The target was an ArsR family transcriptional regulator from Kribbella.

Target sequence: MSKPAMIHVTYIETTPEKLWEALTSGAFTQLYWFGRRIESDWTVGSPVRFYDSADDSLTDSGEVLLYDEPKTLAYTFKNEFLEARADEAPGRVTFTIEPAGKNVVKLQVVHDEIAEDTVEGWRNGWAPILANLKTYLETNRTLEITFS

Starting minibinder sequence: GLEEFFRDVERLLELIRSGRRSPEELEREAGEFLYEALVEEGDFEIFLYLYFMDQLRKNPAVTKRLRRRLKKVYNEALREAERERRRRARQ

Computed backbone of the complex, before any changes:
Amino acid sequence: MSKPAMIHVTYIETTPEKLWEALTSGAFTQLYWFGRRIESDWTVGSPVRFYDSADDSLTDSGEVLLYDEPKTLAYTFKNEFLEARADEAPGRVTFTIEPAGKNVVKLQVVHDEIAEDTVEGWRNGWAPILANLKTYLETNRTLEITFS
Amino acid sequence: GLEEFFRDVERLLELIRSGRRSPEELEREAGEFLYEALVEEGDFEIFLYLYFMDQLRKNPAVTKRLRRRLKKVYNEALREAERERRRRARQ
């Protein structure tokens, strides 16, 4: 049986270097990641922390597993803001960036080492984040999501 | 559903801007709609949190203290919603 994973693939009109910066700089993540600012020394084994830009509370945490700029970024990832998930072991998030034409990159995001019953929750959380990332890189705006 | 959740968040923000509700009243109203959304849309719990907290951040009338209190309300609603979802799954 395949192991549980969330997998998302999208194509973005950007460069690998710009996408890498958007994934690793808190100045950018806070724009498309619902106000979450990523922080890390970006060395293997160093902490990865996400902070709520409104109150500087820790929202997610992890540890750098791989930093192969601008191709592959991986870190462990644990939710720190939902008390119901306090006992969950960290998962693994892997971003893979491949050139896919003039000023186009393919982005694959894999979030694995997660429990089967959490996969849909993670998918539904990642989808709007990654949509905002694409929209931001292509337009300098983020989505105004409603379902009316 | 999600449409109702978005409308409820907008309504909560309007009530906060109006100044006509106490913090306790706002918490009660938020707790009710968050609970219902989390029961119905349990597979969206991460997204619902991200959206809710971001909308509170973007609204100038929402103080840091009120936002922190509403964060606690969210977690309480989630605990209750998960208990209800487990009860329904046994039926």

All structures and binding changes described here were computed predictions, and none was measured in the laboratory.

Asn59Val — predicted call: better than the starting design. Binder position 59 lay in a loop, and neither asparagine nor valine made a steady contact with the target there, so the contacts did not explain the gain. The edit was carried forward, and this mutant became the reference, meaning the best design so far, on which each new mutant was built and against which it was judged.

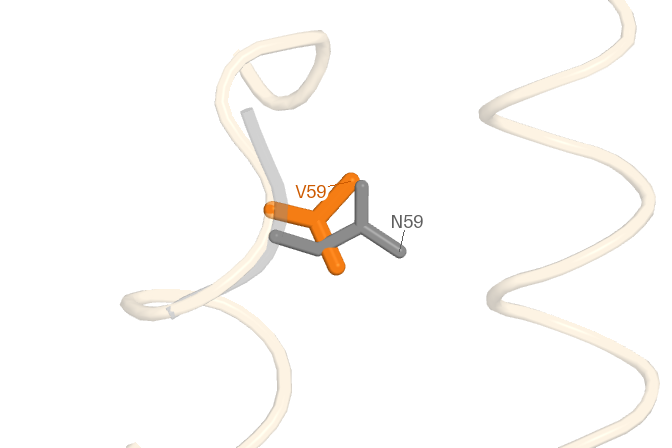
Asn59Val, with the old side chain in gray and the new one in orange; target residues, blue in close-ups, were too distant to be drawn. Here and below, any dashes link polar atoms that lie close in one sampled model; some don't hold up in repeat predictions, and the text doesn't count them.

The predicted affinity of the Leu13Ala mutant was seemingly about the same as that of the reference. Position 13, in binder helix 1, had no lasting contact with the target in either form, but packing changed elsewhere. Target Phe147 exchanged binder Glu3 and Phe6 for binder Glu41 and Phe44, and binder Glu45 came to rest against target Leu82. The rearrangement brought no net benefit, and the edit was not kept.

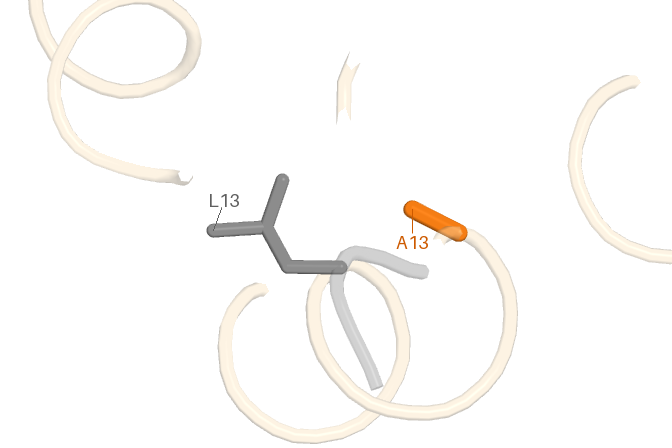
Leu13Ala, with the old binder laid onto the new pose and no target residue near enough to be drawn.

What Ile46Tyr+Tyr51Glu did to predicted binding was reduce it sharply. In binder helix 3, Ile46 had packed against target Trp122 and Gly125; the larger tyrosine kept Trp122 but met target Leu82 and Gly121 in place of Gly125. Binder Tyr51 had only grazed target Ile145, and Glu51 only grazed target Phe34. Either excess bulk at 46 or a charge beside nonpolar residues at 51 could have been responsible. Both edits were dropped.

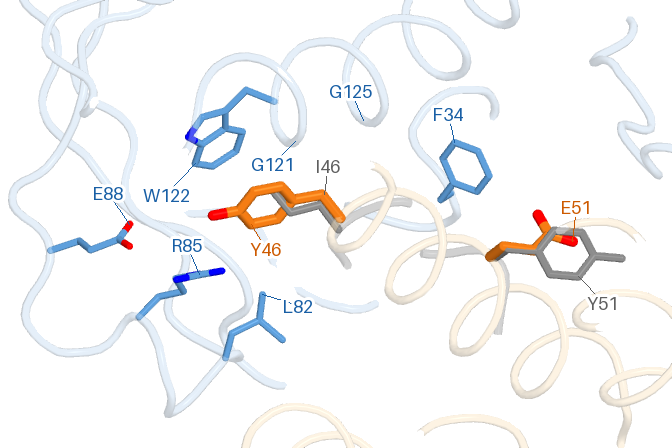
Ile46Tyr+Tyr51Glu with target Phe34, Leu82, Arg85, Glu88, Gly121, Trp122 and Gly125.

Relative to the reference, Asn75Leu greatly weakened the modelled association with the target. Asn75, in binder helix 4, had hydrogen-bonded to the backbone of target Phe81 and Glu83 and lain against Glu83. Leucine is similar in size but has no side-chain amide, and it merely brushed Phe81. Binder Tyr49 also lost target Leu82, and binder Arg67 lost its salt bridges to target Asp52 and Asp55. The asparagine, which was retained, therefore probably helped to hold the helix in register on this target loop.

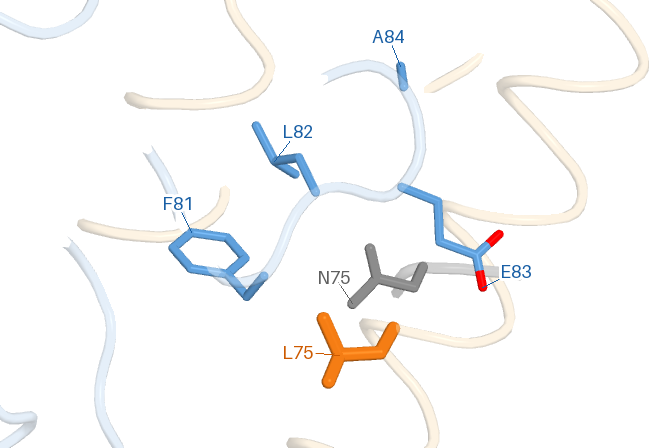
Asn75Leu beside target Phe81, Leu82, Glu83 and Ala84.

With Gly42Pro in place, predicted binding rose. Neither residue engaged the target steadily from this binder loop, and the only contact change was that binder Ile46 no longer packed against target Gly125. Proline restricts the backbone far more than glycine does, so it may have steadied the loop leading into helix 3, although the contacts themselves offered no explanation. This mutant, carrying Asn59Val+Gly42Pro, became the reference.

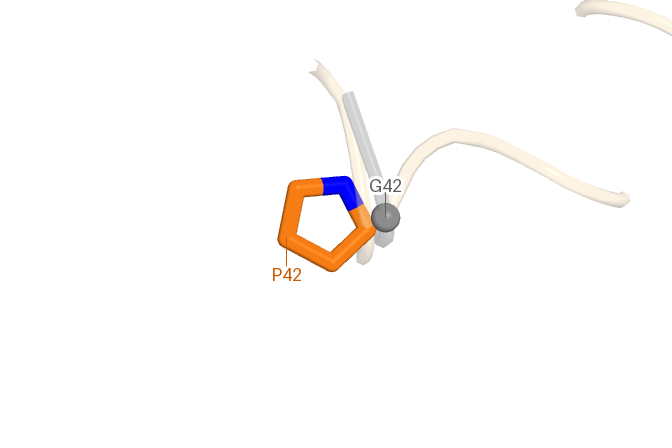
Gly42Pro, with no target residue within drawing distance.

The complex between the target and the Tyr49His mutant was predicted to be about as tight as that of the reference. In binder helix 3, histidine preserved the packing of tyrosine against target Phe81 and Leu82 and added a hydrogen bond to target Arg36, while binder Leu50 gained contact with target Gly125. The smaller ring appeared to be an adequate substitute, but its added bond gave no clear advantage, and the reference stood.

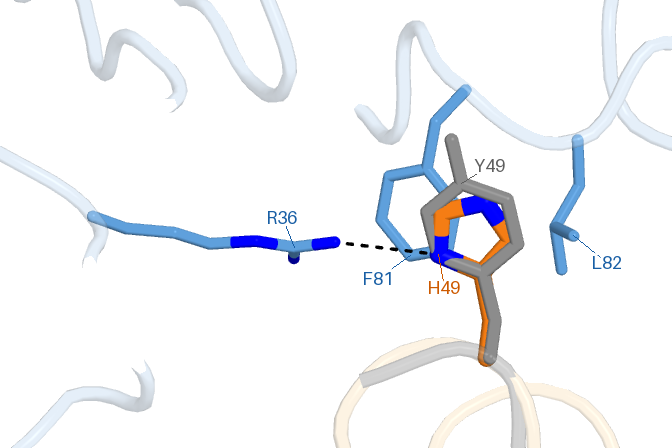
Tyr49His with target Arg36, Phe81 and Leu82.

Asp54Glu — predicted call: no real difference. Both acidic side chains lay against target Phe34 from binder helix 3, and binder Ile46 regained its contact with target Gly125. The site seemed to have room for an extra methylene group without rewarding it. The edit was not carried forward.

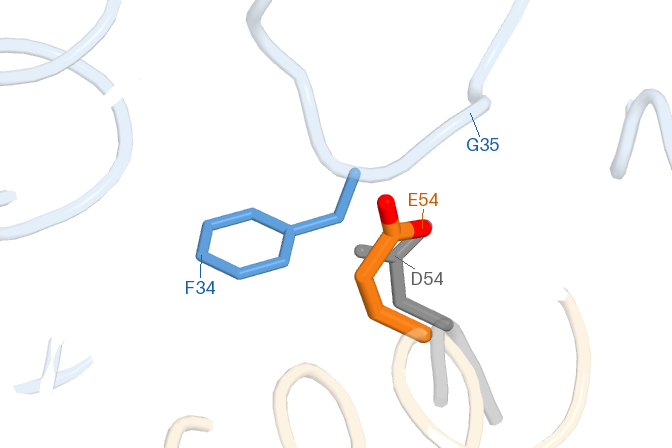
Asp54Glu next to target Phe34 and Gly35.

The computed affinity of the Glu45Asp+Arg57Val mutant appeared far lower than that of the reference. In binder helix 3, Glu45 had formed a salt bridge with target Arg85 and touched target Leu82, while Arg57 had rested on target Gly35 and Ala54. Neither shorter replacement held a steady contact. The pose shifted, separating binder Phe6 from target Thr146 and removing the packing of binder Arg67 against target Ala54 and Asp55. Lost reach was a plausible cause, but it could not be assigned to either edit, and neither was kept.

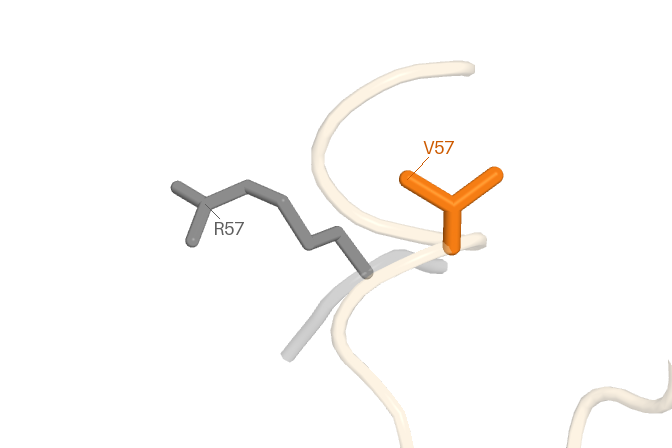
Arg57Val, with the old binder superimposed on the new pose and no target residue close enough to be shown.

The effect of Ile46Val+Lys71Ala on predicted binding was to reduce it. Binder Val46 still met target Trp122 and also touched target Gly125. In binder helix 4, Lys71 had formed salt bridges with target Asp52 and Asp55 and a hydrogen bond with target Ser57, all of which disappeared with alanine. Removing a positive charge from this acidic patch seemed the likelier cause, although neither edit was tested alone. The reference was unchanged.

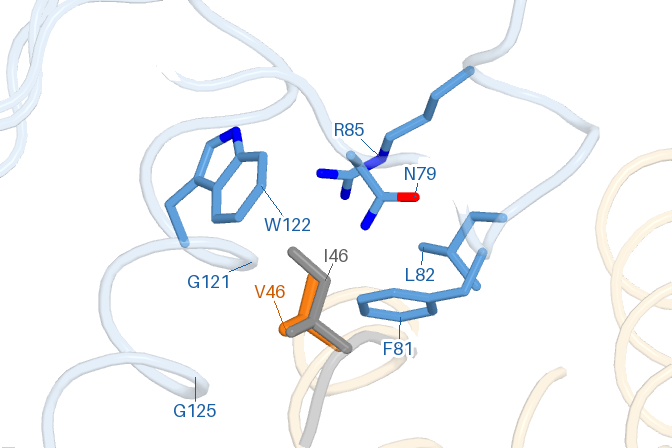
Ile46Val among target Asn79, Phe81, Leu82, Arg85, Gly121, Trp122 and Gly125.

Relative to the reference, Glu45Val did not appreciably alter the modelled association. Valine kept the contact with target Leu82 and gave up the salt bridge to target Arg85, which suggested that this charge pair was dispensable. By inference, the large loss with Glu45Asp+Arg57Val had owed more to the missing Leu82 contact, the edit at binder position 57, or both. Glu45 stayed in the binder.

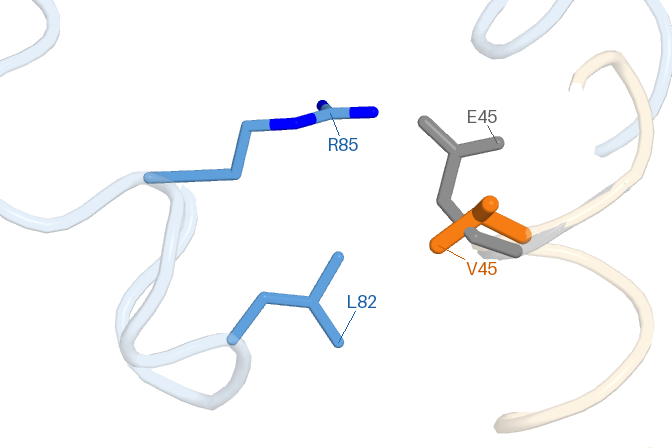
Glu45Val with target Leu82 and Arg85.

With Lys64Leu in place, predicted binding stayed about level. Lys64, in binder helix 4, had only skimmed target Ala54 and Asp55, whereas leucine settled against Asp55. This lysine had made no salt bridge with the acidic patch, which may explain why its charge could be removed at little cost. The edit was not adopted.

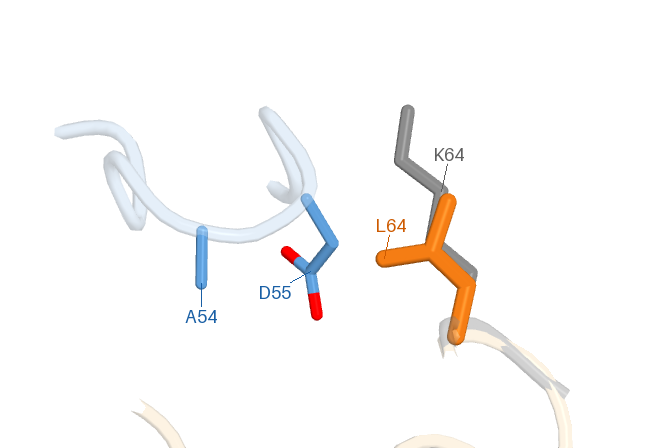
Lys64Leu beside target Ala54 and Asp55.

The Phe44Ala+Leu50Val mutant was predicted to bind the target less tightly than the reference did. Phe44, in a binder loop, had lain against target Asn124, which alanine scarcely reached. Leu50, in binder helix 3, had contacted target Phe34, Arg36 and Ile129, of which valine retained only Phe34. Binder Phe6 also lost target Thr146. The contacts did not establish which of these changes mattered, and both edits were discarded.

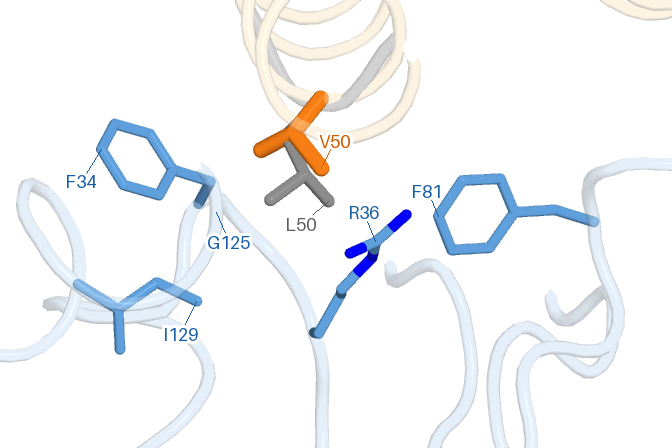
Leu50Val with target Phe34, Arg36, Phe81, Gly125 and Ile129.

Arg79Asn — predicted call: essentially no difference. In the reference, this arginine of binder helix 4 made only glancing contact with target Glu83, and asparagine was similarly marginal against target Glu83 and Ala84. Despite the nearby acid, a positive charge here seemed to contribute little. The reference was retained.

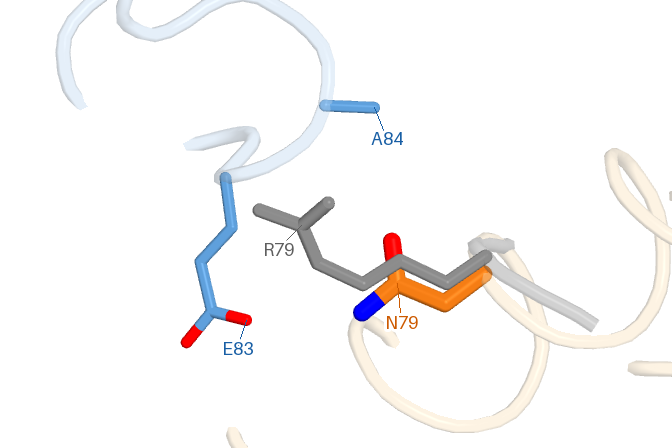
Arg79Asn near target Glu83 and Ala84.

Seemingly, the predicted affinity of the Phe44Ser+Leu50Ala mutant about matched that of the reference. Binder Ser44 hardly reached target Asn124, and binder Ala50 kept target Phe34 while losing Arg36 and Ile129. These local losses mirrored those of Phe44Ala+Leu50Val, so reduced packing at these sites could not alone explain that mutant's decline. Alanine may have suited the helix better than beta-branched valine, or serine may have suited the loop better than alanine. Neither edit was carried forward.

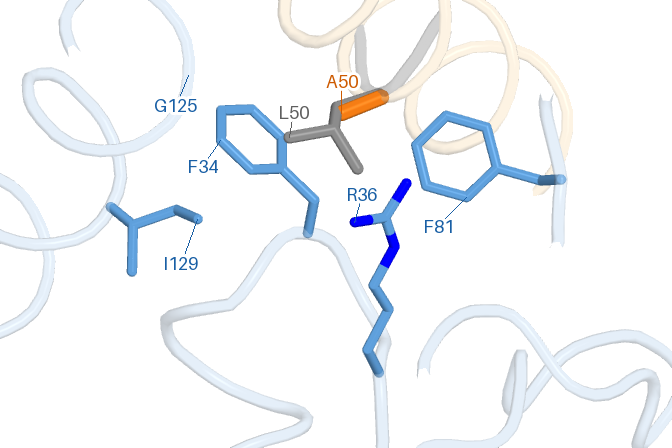
Leu50Ala with target Phe34, Arg36, Phe81, Gly125 and Ile129.

What Leu2Trp+Ile46Lys did to modelled binding was reduce it, even though contacts were added. In binder helix 1, Trp2 reached target Phe147, whereas leucine had had no steady partner. Binder Lys46 kept target Trp122, added target Phe81 and formed a salt bridge with target Glu88. Meanwhile, binder Arg85 came close to the target's own Arg85. Repulsion between these arginines, or the cost of placing a charge among aromatic rings, may have outweighed the gains. The edits were not separated, and both were dropped.

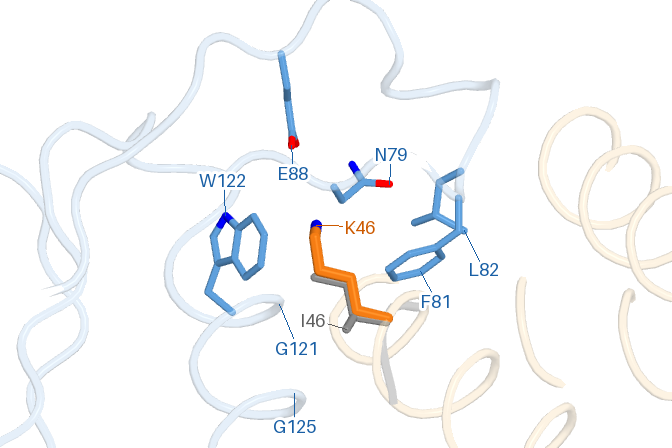
Ile46Lys among target Asn79, Phe81, Leu82, Glu88, Gly121, Trp122 and Gly125.

Relative to the reference, Arg67Lys severely weakened the predicted association. From binder helix 4, Arg67 had formed salt bridges with target Asp52 and Asp55 and packed against target Ala54 and Asp55. Lysine kept only the bridge to Asp52, and neighbouring binder Lys71 lost its own bridge to that residue. Renewed contact between binder Ile46 and target Gly125 did not compensate. Positive charge alone appeared insufficient, probably because the broad guanidinium group can span carboxylates that an amine cannot. Arginine was retained.

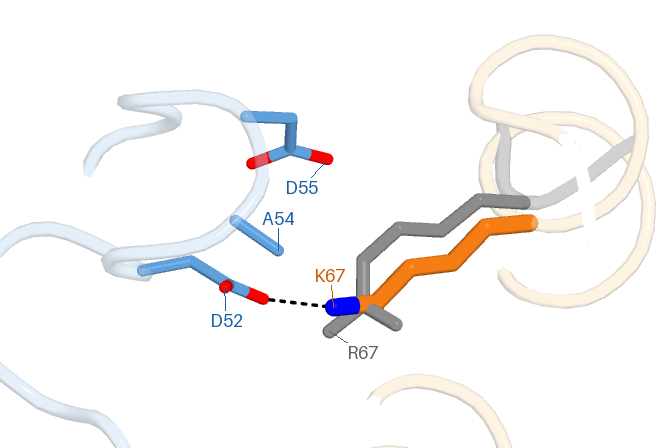
Arg67Lys with target Asp52, Ala54 and Asp55.

With Tyr51Phe in place, computed binding remained roughly level. Binder Tyr51 had lightly touched target Phe34 and Ile145, while phenylalanine sat more firmly against Ile145, and binder Ile46 again met target Gly125. The hydroxyl group seemed unnecessary in this background, but removing it offered no advantage, and the edit was not kept.

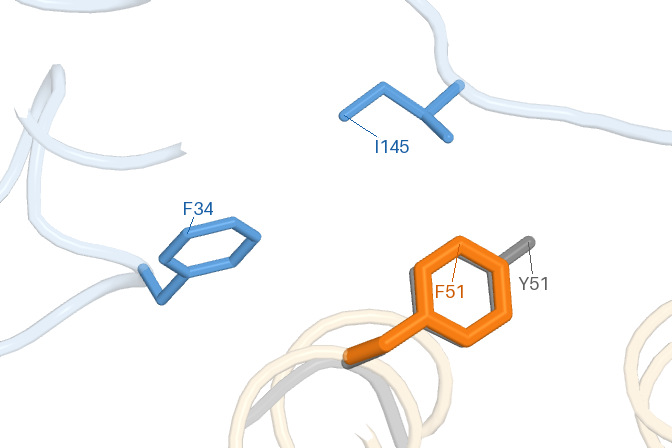
Tyr51Phe beside target Phe34 and Ile145.

The complex with the Phe47Lys mutant was predicted to be much less tight than that of the reference. Phe47, in binder helix 3, had rested on target Pro128, whereas lysine lay against target Asn124 instead. Binder Ile46 and Leu50 gained target Gly125, but binder Phe6 lost target Thr146 and binder Arg67 lost its packing against target Asp55. Aromatic rings stack well on proline, and a flexible, charged chain was probably a poor cover for this nonpolar surface. The reference stood.

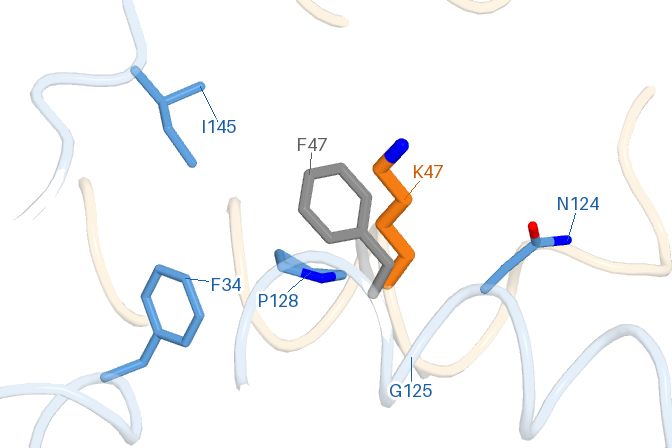
Phe47Lys with target Phe34, Asn124, Gly125, Pro128 and Ile145.

Leu13Ala+Tyr49His — predicted call: better. Binder His49 again hydrogen-bonded to target Arg36 while packing against target Phe81 and Leu82. Binder Ala13 still had no steady partner on the target, but helix 1 engaged differently: binder Val9 and Glu10 packed against target Phe147, and Glu10 hydrogen-bonded to its backbone. In exchange, binder Glu3 left Phe147 and binder Phe6 left target Thr146. Each edit had been neutral alone, so the gain may have required both, although Leu13Ala had been tested singly only before Gly42Pro was present. Both edits were kept.

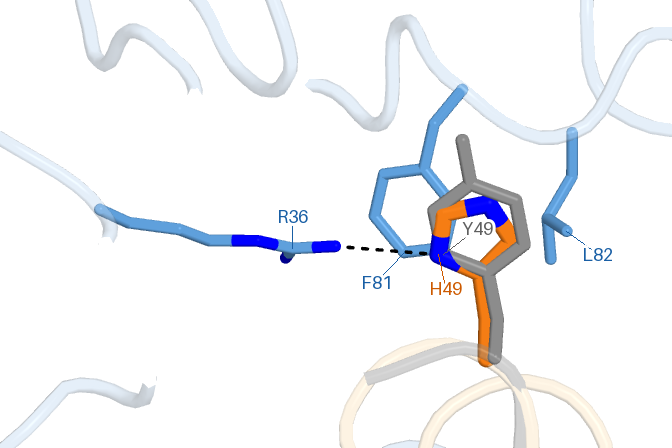
Tyr49His in the Leu13Ala+Tyr49His mutant, with target Arg36, Phe81 and Leu82.

The best design overall was Leu13Ala+Gly42Pro+Tyr49His+Asn59Val. It was predicted to bind far better than the starting design, and its interface was modelled with confidence.

Final sequence: GLEEFFRDVERLAELIRSGRRSPEELEREAGEFLYEALVEEPDFEIFLHLYFMDQLRKVPAVTKRLRRRLKKVYNEALREAERERRRRARQ

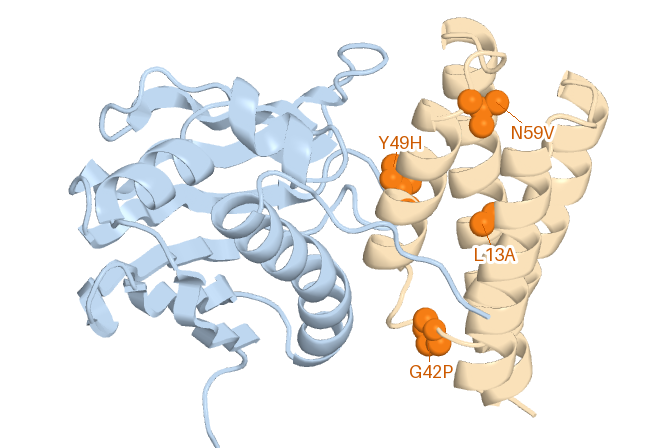
The whole final complex, with the target in pale blue, the binder in pale orange and the side chains that differ from the start as orange spheres.

Taken together, the predictions favored a binder with specific polar anchors on helix 4. These were arginine at 67 facing target Asp52 and Asp55, asparagine at 75 bonding to the backbone of target Phe81 and Glu83, and probably lysine at 71 at the same acidic patch as the arginine. On helix 3 they favored mainly nonpolar packing, with phenylalanine at 47 against target Pro128 and a ring at 49 against target Phe81 and Leu82. Isoleucine at 46 against target Trp122 and arginine at 57 against target Ala54 were also supported, though only by paired edits. Away from direct contact, the predictions preferred proline at binder position 42, valine at 59 and, together with His49, alanine at 13, a combination that came with new helix 1 contacts to target Phe147.

Binder positions 45, 51, 54, 64 and 79 each tolerated a single substitution without a predicted gain, while the outcome at 44 and 50 depended on the replacements. The predictions argued most clearly against lysine at binder position 47 or 67 and leucine at 75, and less directly against a bulky or charged residue at 46. Preserving charge or size was not enough at the polar anchors, and added contacts did not by themselves improve predicted binding.